# Substitutions in an antibody Fv against an alphaproteobacterial DNA-binding protein

Our target is a DNA-binding protein from Alphaproteobacteria, possibly a single domain of it: MLSKPFMTTQEIAELLKVREPTVRSWIHHQELRAIRLGREFRVAVKDLEAFVNEHATRAPSSGRETKDG

Our starting binder is an antibody Fv with a heavy and a light chain: VH: QVQLVQSGAEVKKPGASVKVSCRASGYTFTDHAISWVRQAPGQGLEWMGWIYPAFDDTDYSQKLQGRVTMTTDTSTNTVYMELRTLQSDDTAVYYCAREPLSSKSEGSESYKYVWGQGTTVTVSS VL: DVVMTQSPLSLPVTLGQPASISCRSSQSLLLLNGVGSLNWFQQGPGQSPRRLIYKVSNRASGVPDRFSGSGSGTDFTLKISRVEAEDVGVYYCMQSLENPLTFGGGTKVEIK

The site centres on a helical stretch of the target, from Pro21 to His29, and the loop residues Gln30 and Glu31 just after it. Heavy CDR-H2 covers Arg24 and His28 and reaches across to Arg36, Arg39 and Phe41, while CDR-H3 hydrogen-bonds to His29, Gln30 and Glu31. The light chain meets Thr22, Trp26, Phe51, Val52 and, further out, Glu65.

Every structure and binding effect here is a computational prediction, a plausible guess that has not been measured. We compare each variant with the incumbent, the best design so far. Numbering runs sequentially along each chain, and residues not labelled heavy or light belong to the target.

## Heavy Y111S

This first substitution is predicted to be neutral. Neither tyrosine nor serine at this CDR-H3 position keeps a steady contact with the target. The pose shifts and heavy Glu99 loses its hydrogen bond to His29, with no clear net cost. The starting design remains the incumbent.

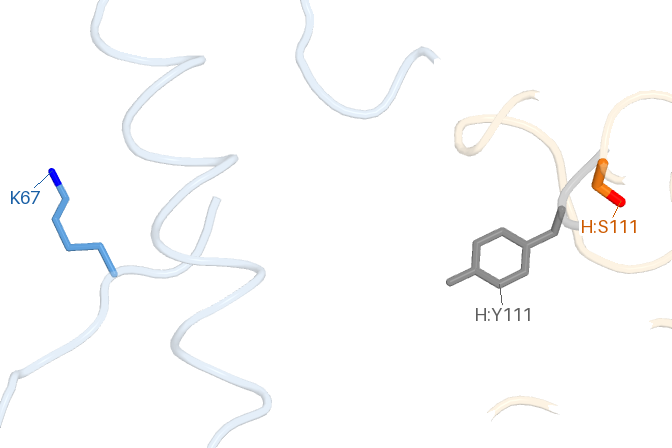
Heavy Y111S near target Lys67, with the old side chain gray, the new one orange and the target blue, as in all the close-ups. Each close-up shows one of several predicted models, with close polar atoms joined by dashes; a bond that most other predictions lack is treated as absent in the text.

## Heavy F55S/L101Y

Together, these substitutions are predicted to be deleterious. In the incumbent, heavy Phe55 lies against His28, Arg36, Arg39 and Phe41, and heavy Leu101 against His29 and Gln30. The variant cannot be placed reliably on the target. Serine gives up a broad aromatic surface and tyrosine may crowd its neighbours, but we cannot tell which matters.

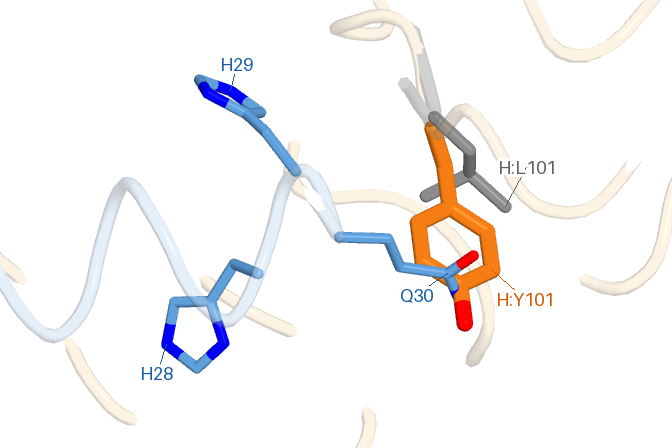
Heavy L101Y beside target His28, His29 and Gln30, with the variant superimposed on the earlier pose.

## Light V35R

An arginine here is predicted to be neutral. Light Val35, in CDR-L1, has no steady partner, and its replacement only grazes His55 as the pose shifts. The added charge finds no lasting salt bridge, which may be why it earns nothing.

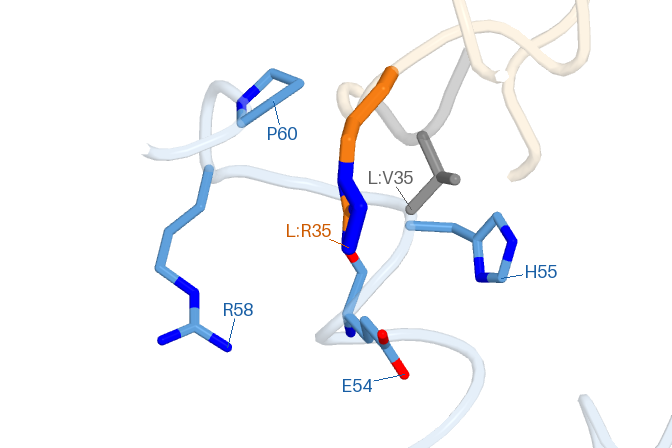
Light V35R with target Glu54, His55, Arg58 and Pro60.

## Heavy T58I

The prediction for this CDR-H2 substitution is deleterious. Heavy Thr58 hydrogen-bonds to Arg24 through its backbone, and with isoleucine no dependable pose emerges. Isoleucine has the same backbone groups, so the contacts alone do not explain this. Perhaps the threonine helps shape the loop.

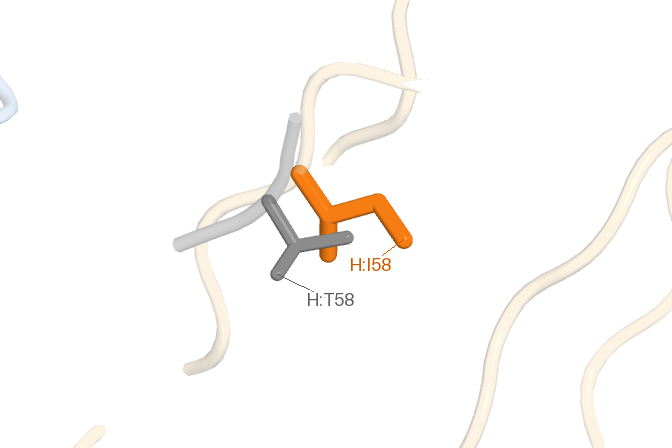
Heavy T58I, with no target residue near enough to draw.

## Light N58L

Leucine at this CDR-L2 position is predicted to be neutral. Light Asn58 hydrogen-bonds to Glu65, whereas leucine cannot and loses touch with the target in a shifted pose. That bond, out on the target's tail, seems to contribute little.

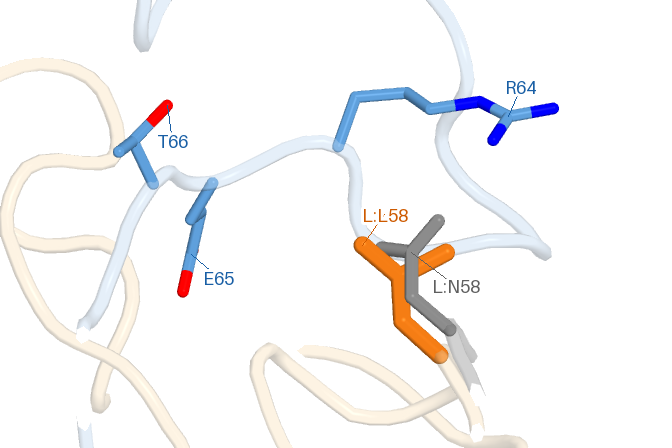
Light N58L with target Arg64, Glu65 and Thr66.

## Heavy S103T

Adding a methyl group here is predicted to be neutral. Threonine keeps the hydroxyl of heavy Ser103, along with its hydrogen bond and close contact with Gln30. The pose moves, bringing light Asn33 against His55 and taking light Leu31 off Trp26, apparently an even trade.

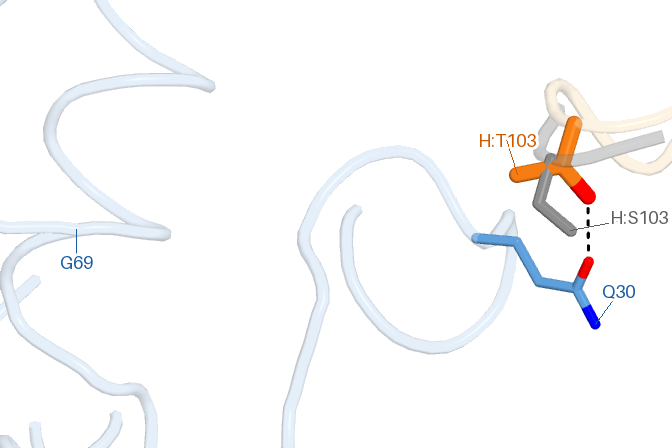
Heavy S103T with target Gln30 and Gly69.

## Heavy S103N

Asparagine in the same place is also predicted to be neutral. Its amide, like the serine hydroxyl, hydrogen-bonds to Gln30 and rests against it. Small polar side chains look interchangeable here, so we keep the serine.

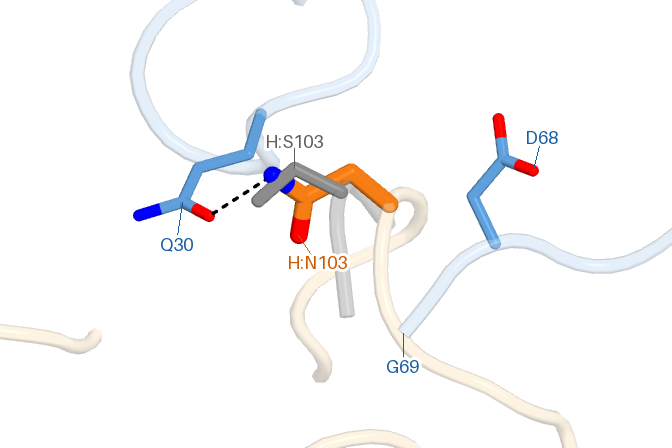
Heavy S103N with target Gln30, Asp68 and Gly69.

## Heavy F55D

This substitution is predicted to be neutral. Heavy Phe55 gives up its contacts with His28, Arg39 and Phe41, including a backbone hydrogen bond to Arg39, and the aspartate forms a salt bridge with Arg36. An arginine offers both a flat face and a positive charge, so this patch can plausibly accept either a ring or an acid. Serine, tried earlier in a pair, supplies neither.

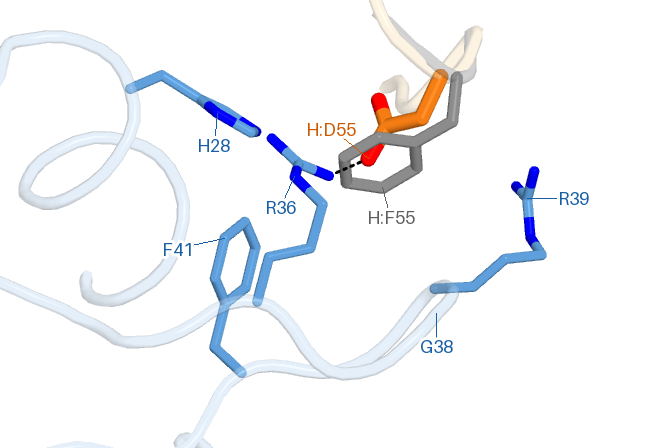
Heavy F55D with target His28, Arg36, Gly38, Arg39 and Phe41.

## Heavy Y52V/light L97F

The combination is predicted to be neutral. Valine still touches His28, as heavy Tyr52 does. In CDR-L3, light Leu97 only brushes Thr22 and Trp26, while phenylalanine settles against Trp26 and adds a backbone hydrogen bond to it. The pose shifts, however, and light Leu31 leaves Trp26. Gains and losses may cancel, and neither substitution is kept.

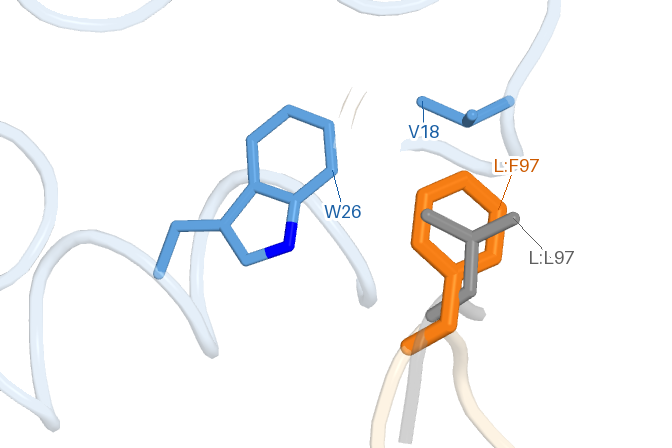
Light L97F with target Val18 and Trp26.

## Heavy Y52L

On its own, leucine here is predicted to be deleterious. Heavy Tyr52 sits against His28, and the variant has no trustworthy pose. Losing the ring is an incomplete explanation, since valine is tolerated alongside light L97F. Either side-chain shape matters or that second substitution compensates.

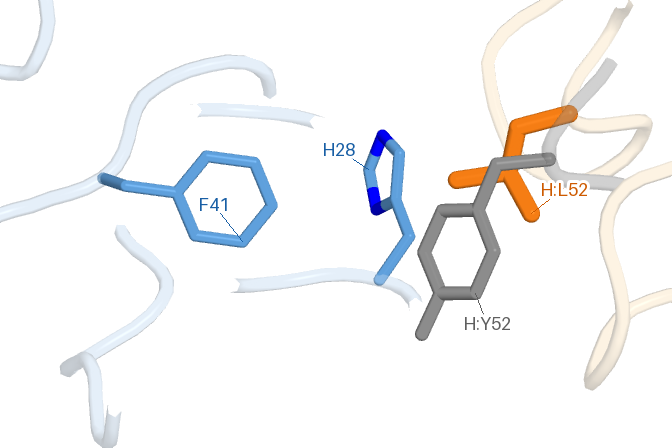
Heavy Y52L with target His28 and Phe41.

## Light S57D

We get a neutral prediction for this CDR-L2 substitution. The pose moves, but neither light Ser57 nor the aspartate holds a steady contact with the target. The starting design is still our incumbent.

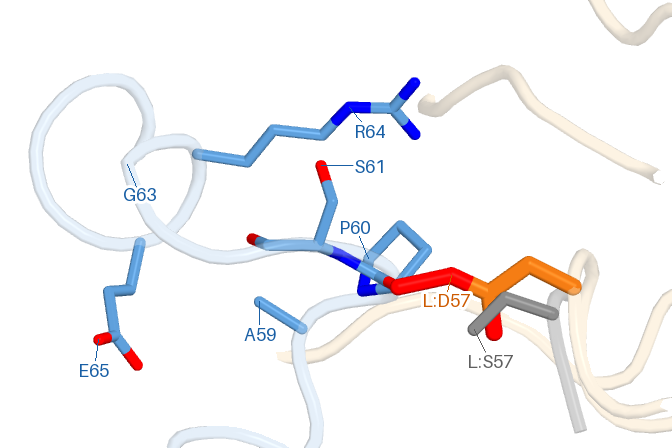
Light S57D beside target Ala59, Pro60, Ser61, Gly63, Arg64 and Glu65.

## Light G34R

This CDR-L1 substitution is predicted to be beneficial. Light Gly34 has no side chain and no steady contact. Arginine forms salt bridges with Glu31 and Glu54 and lies against Phe51. The likely attraction is a double fit, with a charged tip for the acids and a long stem for the ring. Next door at light position 35, the same residue finds no such partners. This variant becomes the incumbent.

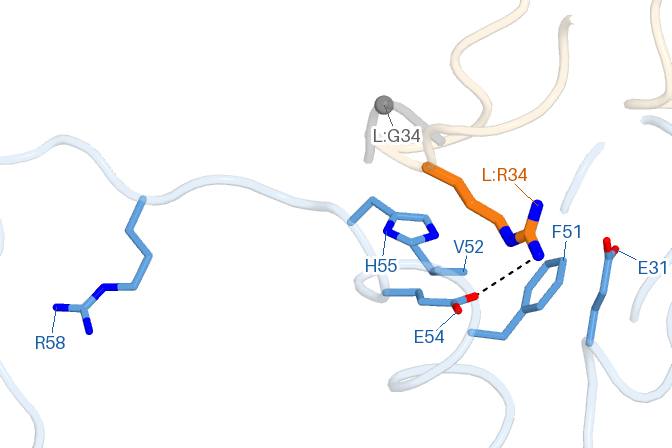
Light G34R with target Glu31, Phe51, Val52, Glu54, His55 and Arg58.

## Light E98Y

Tyrosine here is predicted to be strongly beneficial. Light Glu98, in CDR-L3, rests against Thr22, whereas the tyrosine reaches Val18, a hydrophobic partner well suited to its ring. The pose shifts, adding contact between heavy Trp50 and Arg24, light Leu97 and Trp26, and light Asn99 and Pro21. The gain may therefore reflect better seating across both chains as well as the ring itself. We carry it forward with light G34R.

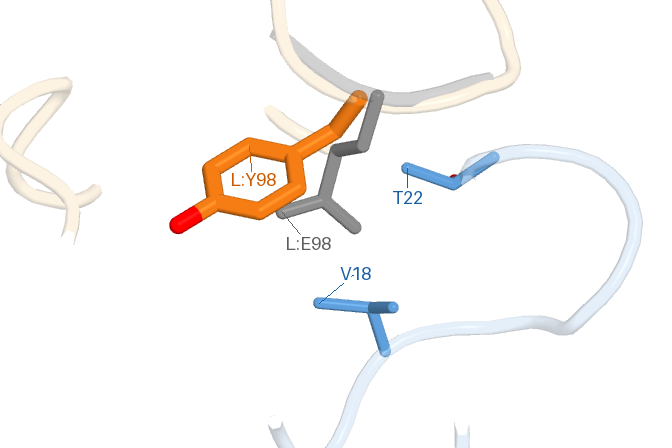
Light E98Y with target Val18 and Thr22, the old binder superimposed on the new pose.

## Heavy D59G/light N99Y

This pair is predicted to be deleterious. Glycine removes the salt bridge from heavy Asp59 to Arg19 and its contact with Pro21. Tyrosine keeps the contacts of light Asn99 with Pro21 and Thr22 but loses the backbone hydrogen bond to Arg19. Elsewhere, heavy Thr58 releases Arg24 and light Asn33 leaves Asn53. Letting go of Arg19 is a plausible cause, though we cannot divide the cost between the substitutions.

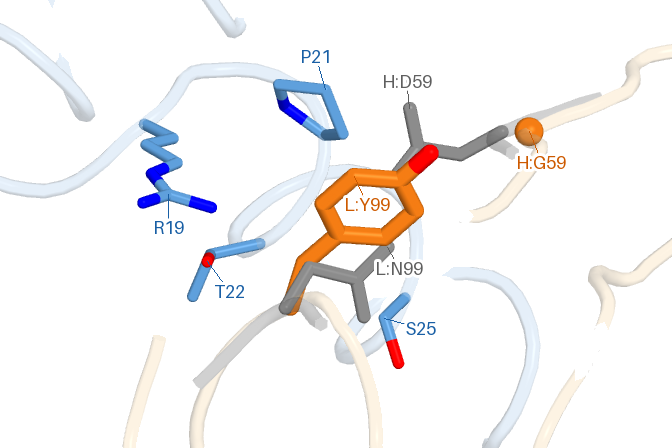
Light N99Y and heavy D59G with target Arg19, Pro21, Thr22 and Ser25.

## Heavy A33T/light L97F

These substitutions are predicted to be beneficial together. In CDR-H1, heavy Ala33 skims His28, and threonine skims His29 as well. Light Leu97 already touches Trp26 and hydrogen-bonds to it through the backbone. In a shifted pose, phenylalanine keeps these contacts and extends to Phe51.

An aromatic cluster is an appealing explanation, but light L97F is never tested alone, and its earlier pairing, in a different background, is predicted to be neutral. Both substitutions join the incumbent and share the credit.

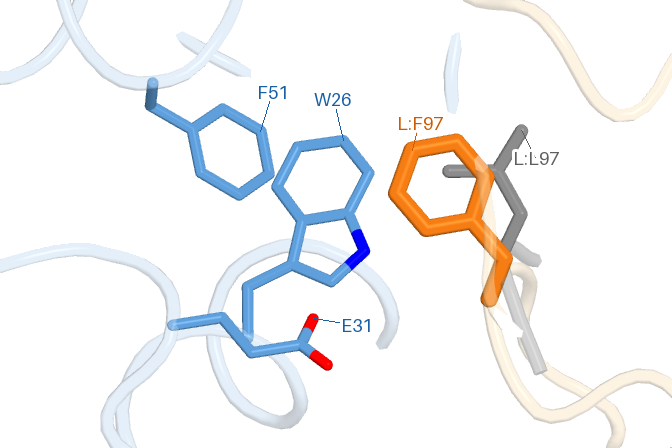
Light L97F with target Trp26, Glu31 and Phe51.

## Heavy E99I/light Y98W

Here the prediction is strongly deleterious. Isoleucine cannot make the hydrogen bond from heavy Glu99 to His29 and hardly reaches that residue. Tryptophan lies against Trp26, abandoning the contact of light Tyr98 with Val18.

As the pose shifts, heavy Thr33 picks up a hydrogen bond to His29 and heavy Phe55 gains contact with His28. But heavy Trp50 leaves Arg24, heavy Leu101 leaves Gln30, and heavy Ser102 loses its backbone bond to His29. The Glu99 bond also disappears with heavy Y111S at no clear predicted cost, so the wider rearrangement seems the likelier problem.

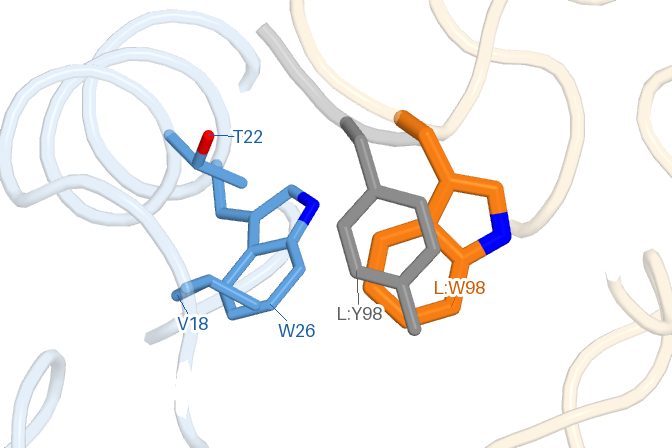
Light Y98W with target Val18, Thr22 and Trp26.

## Heavy D59P

Proline at this position is predicted to be strongly deleterious. It touches Pro21, just as heavy Asp59 does in the current incumbent, so the losses lie elsewhere. The pose shifts, heavy Trp50 and Thr58 both let go of Arg24, and light Ser37 loses a hydrogen bond to Glu31. Proline restricts the backbone and lacks an amide hydrogen, which may distort this part of CDR-H2.

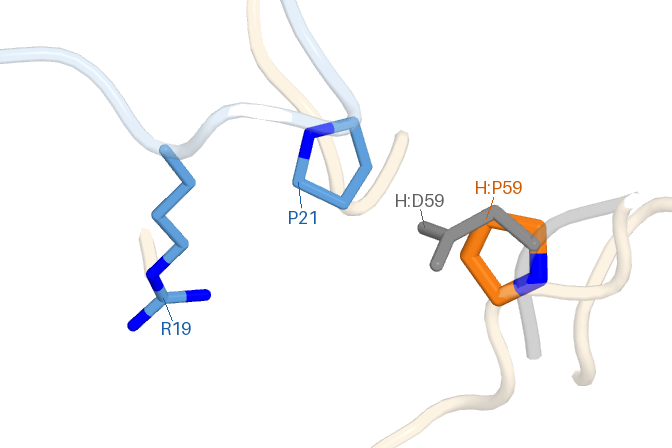
Heavy D59P with target Arg19 and Pro21.

## Heavy S102Q/light Y98S

This variant is predicted to be deleterious. Glutamine preserves the backbone bond from heavy Ser102 to His29 but loses the hydrogen bond to Glu31. Serine, replacing light Tyr98, gives up Val18 and makes only glancing contact with Thr22.

In the shifted pose, heavy Trp50 gains Pro21 and light Leu31 gains Leu16, while light Ser37 loses its bond to Glu31 and light Phe97 no longer lies against Trp26 and Phe51. Losing the tyrosine probably matters, given its earlier predicted benefit, but the glutamine may contribute too.

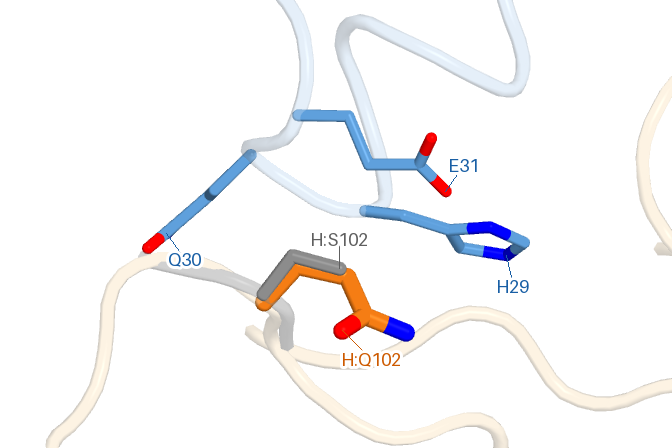
Heavy S102Q with target His29, Gln30 and Glu31, the old binder superimposed on the new pose.

## The resulting design

The best design overall carries heavy A33T and light G34R/L97F/E98Y: VH: QVQLVQSGAEVKKPGASVKVSCRASGYTFTDHTISWVRQAPGQGLEWMGWIYPAFDDTDYSQKLQGRVTMTTDTSTNTVYMELRTLQSDDTAVYYCAREPLSSKSEGSESYKYVWGQGTTVTVSS VL: DVVMTQSPLSLPVTLGQPASISCRSSQSLLLLNRVGSLNWFQQGPGQSPRRLIYKVSNRASGVPDRFSGSGSGTDFTLKISRVEAEDVGVYYCMQSFYNPLTFGGGTKVEIK

It is predicted to bind far better than the starting design, with a confidently modelled interface. CDR-L1 now runs along Phe51 to Glu54, with light Asn33 and Arg34 making backbone hydrogen bonds to Val52. One possible weakness is light Lys55, which sits near the like charge of Arg58.

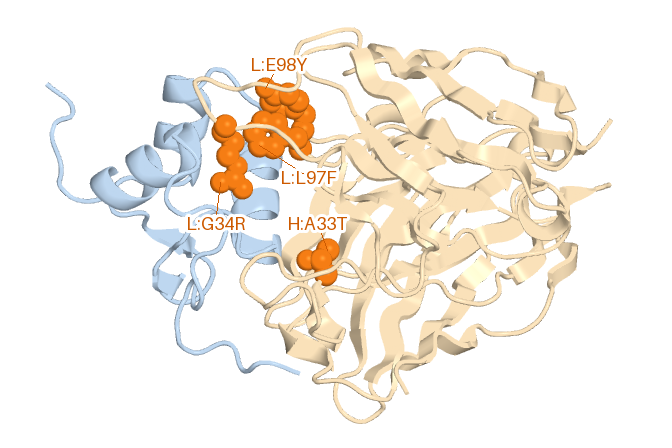
The whole final complex, with the target pale blue, the binder pale orange and side chains that differ from the start as orange spheres.

## What this target wants

The predictions favor a heavy chain that holds Arg24 and His28 through Trp50, Tyr52, Asp57 and the backbone of Thr58, combining aromatic surface with an acid. Heavy position 55 accepts phenylalanine or aspartate beside Arg36. Along His29, Gln30 and Glu31, the favored design keeps heavy Glu99, Leu101 and Ser102, with a small polar residue at heavy 103.

The clearest predicted gains come from the light chain: arginine at 34 for Glu31 and Phe51, and tyrosine at 98 for Val18. Phenylalanine at light 97, against Trp26 and Phe51, is favored in company with heavy Thr33.

The predictions argue against leucine at heavy 52, isoleucine at heavy 58 and proline at heavy 59. On evidence from pairs only, they also discourage replacing light Tyr98 or removing the contacts with Arg19. Substitutions near the target's tail make little predicted difference. Above all, the predictions favor side chains that find a chemically matched partner while leaving the hold on the central helix intact.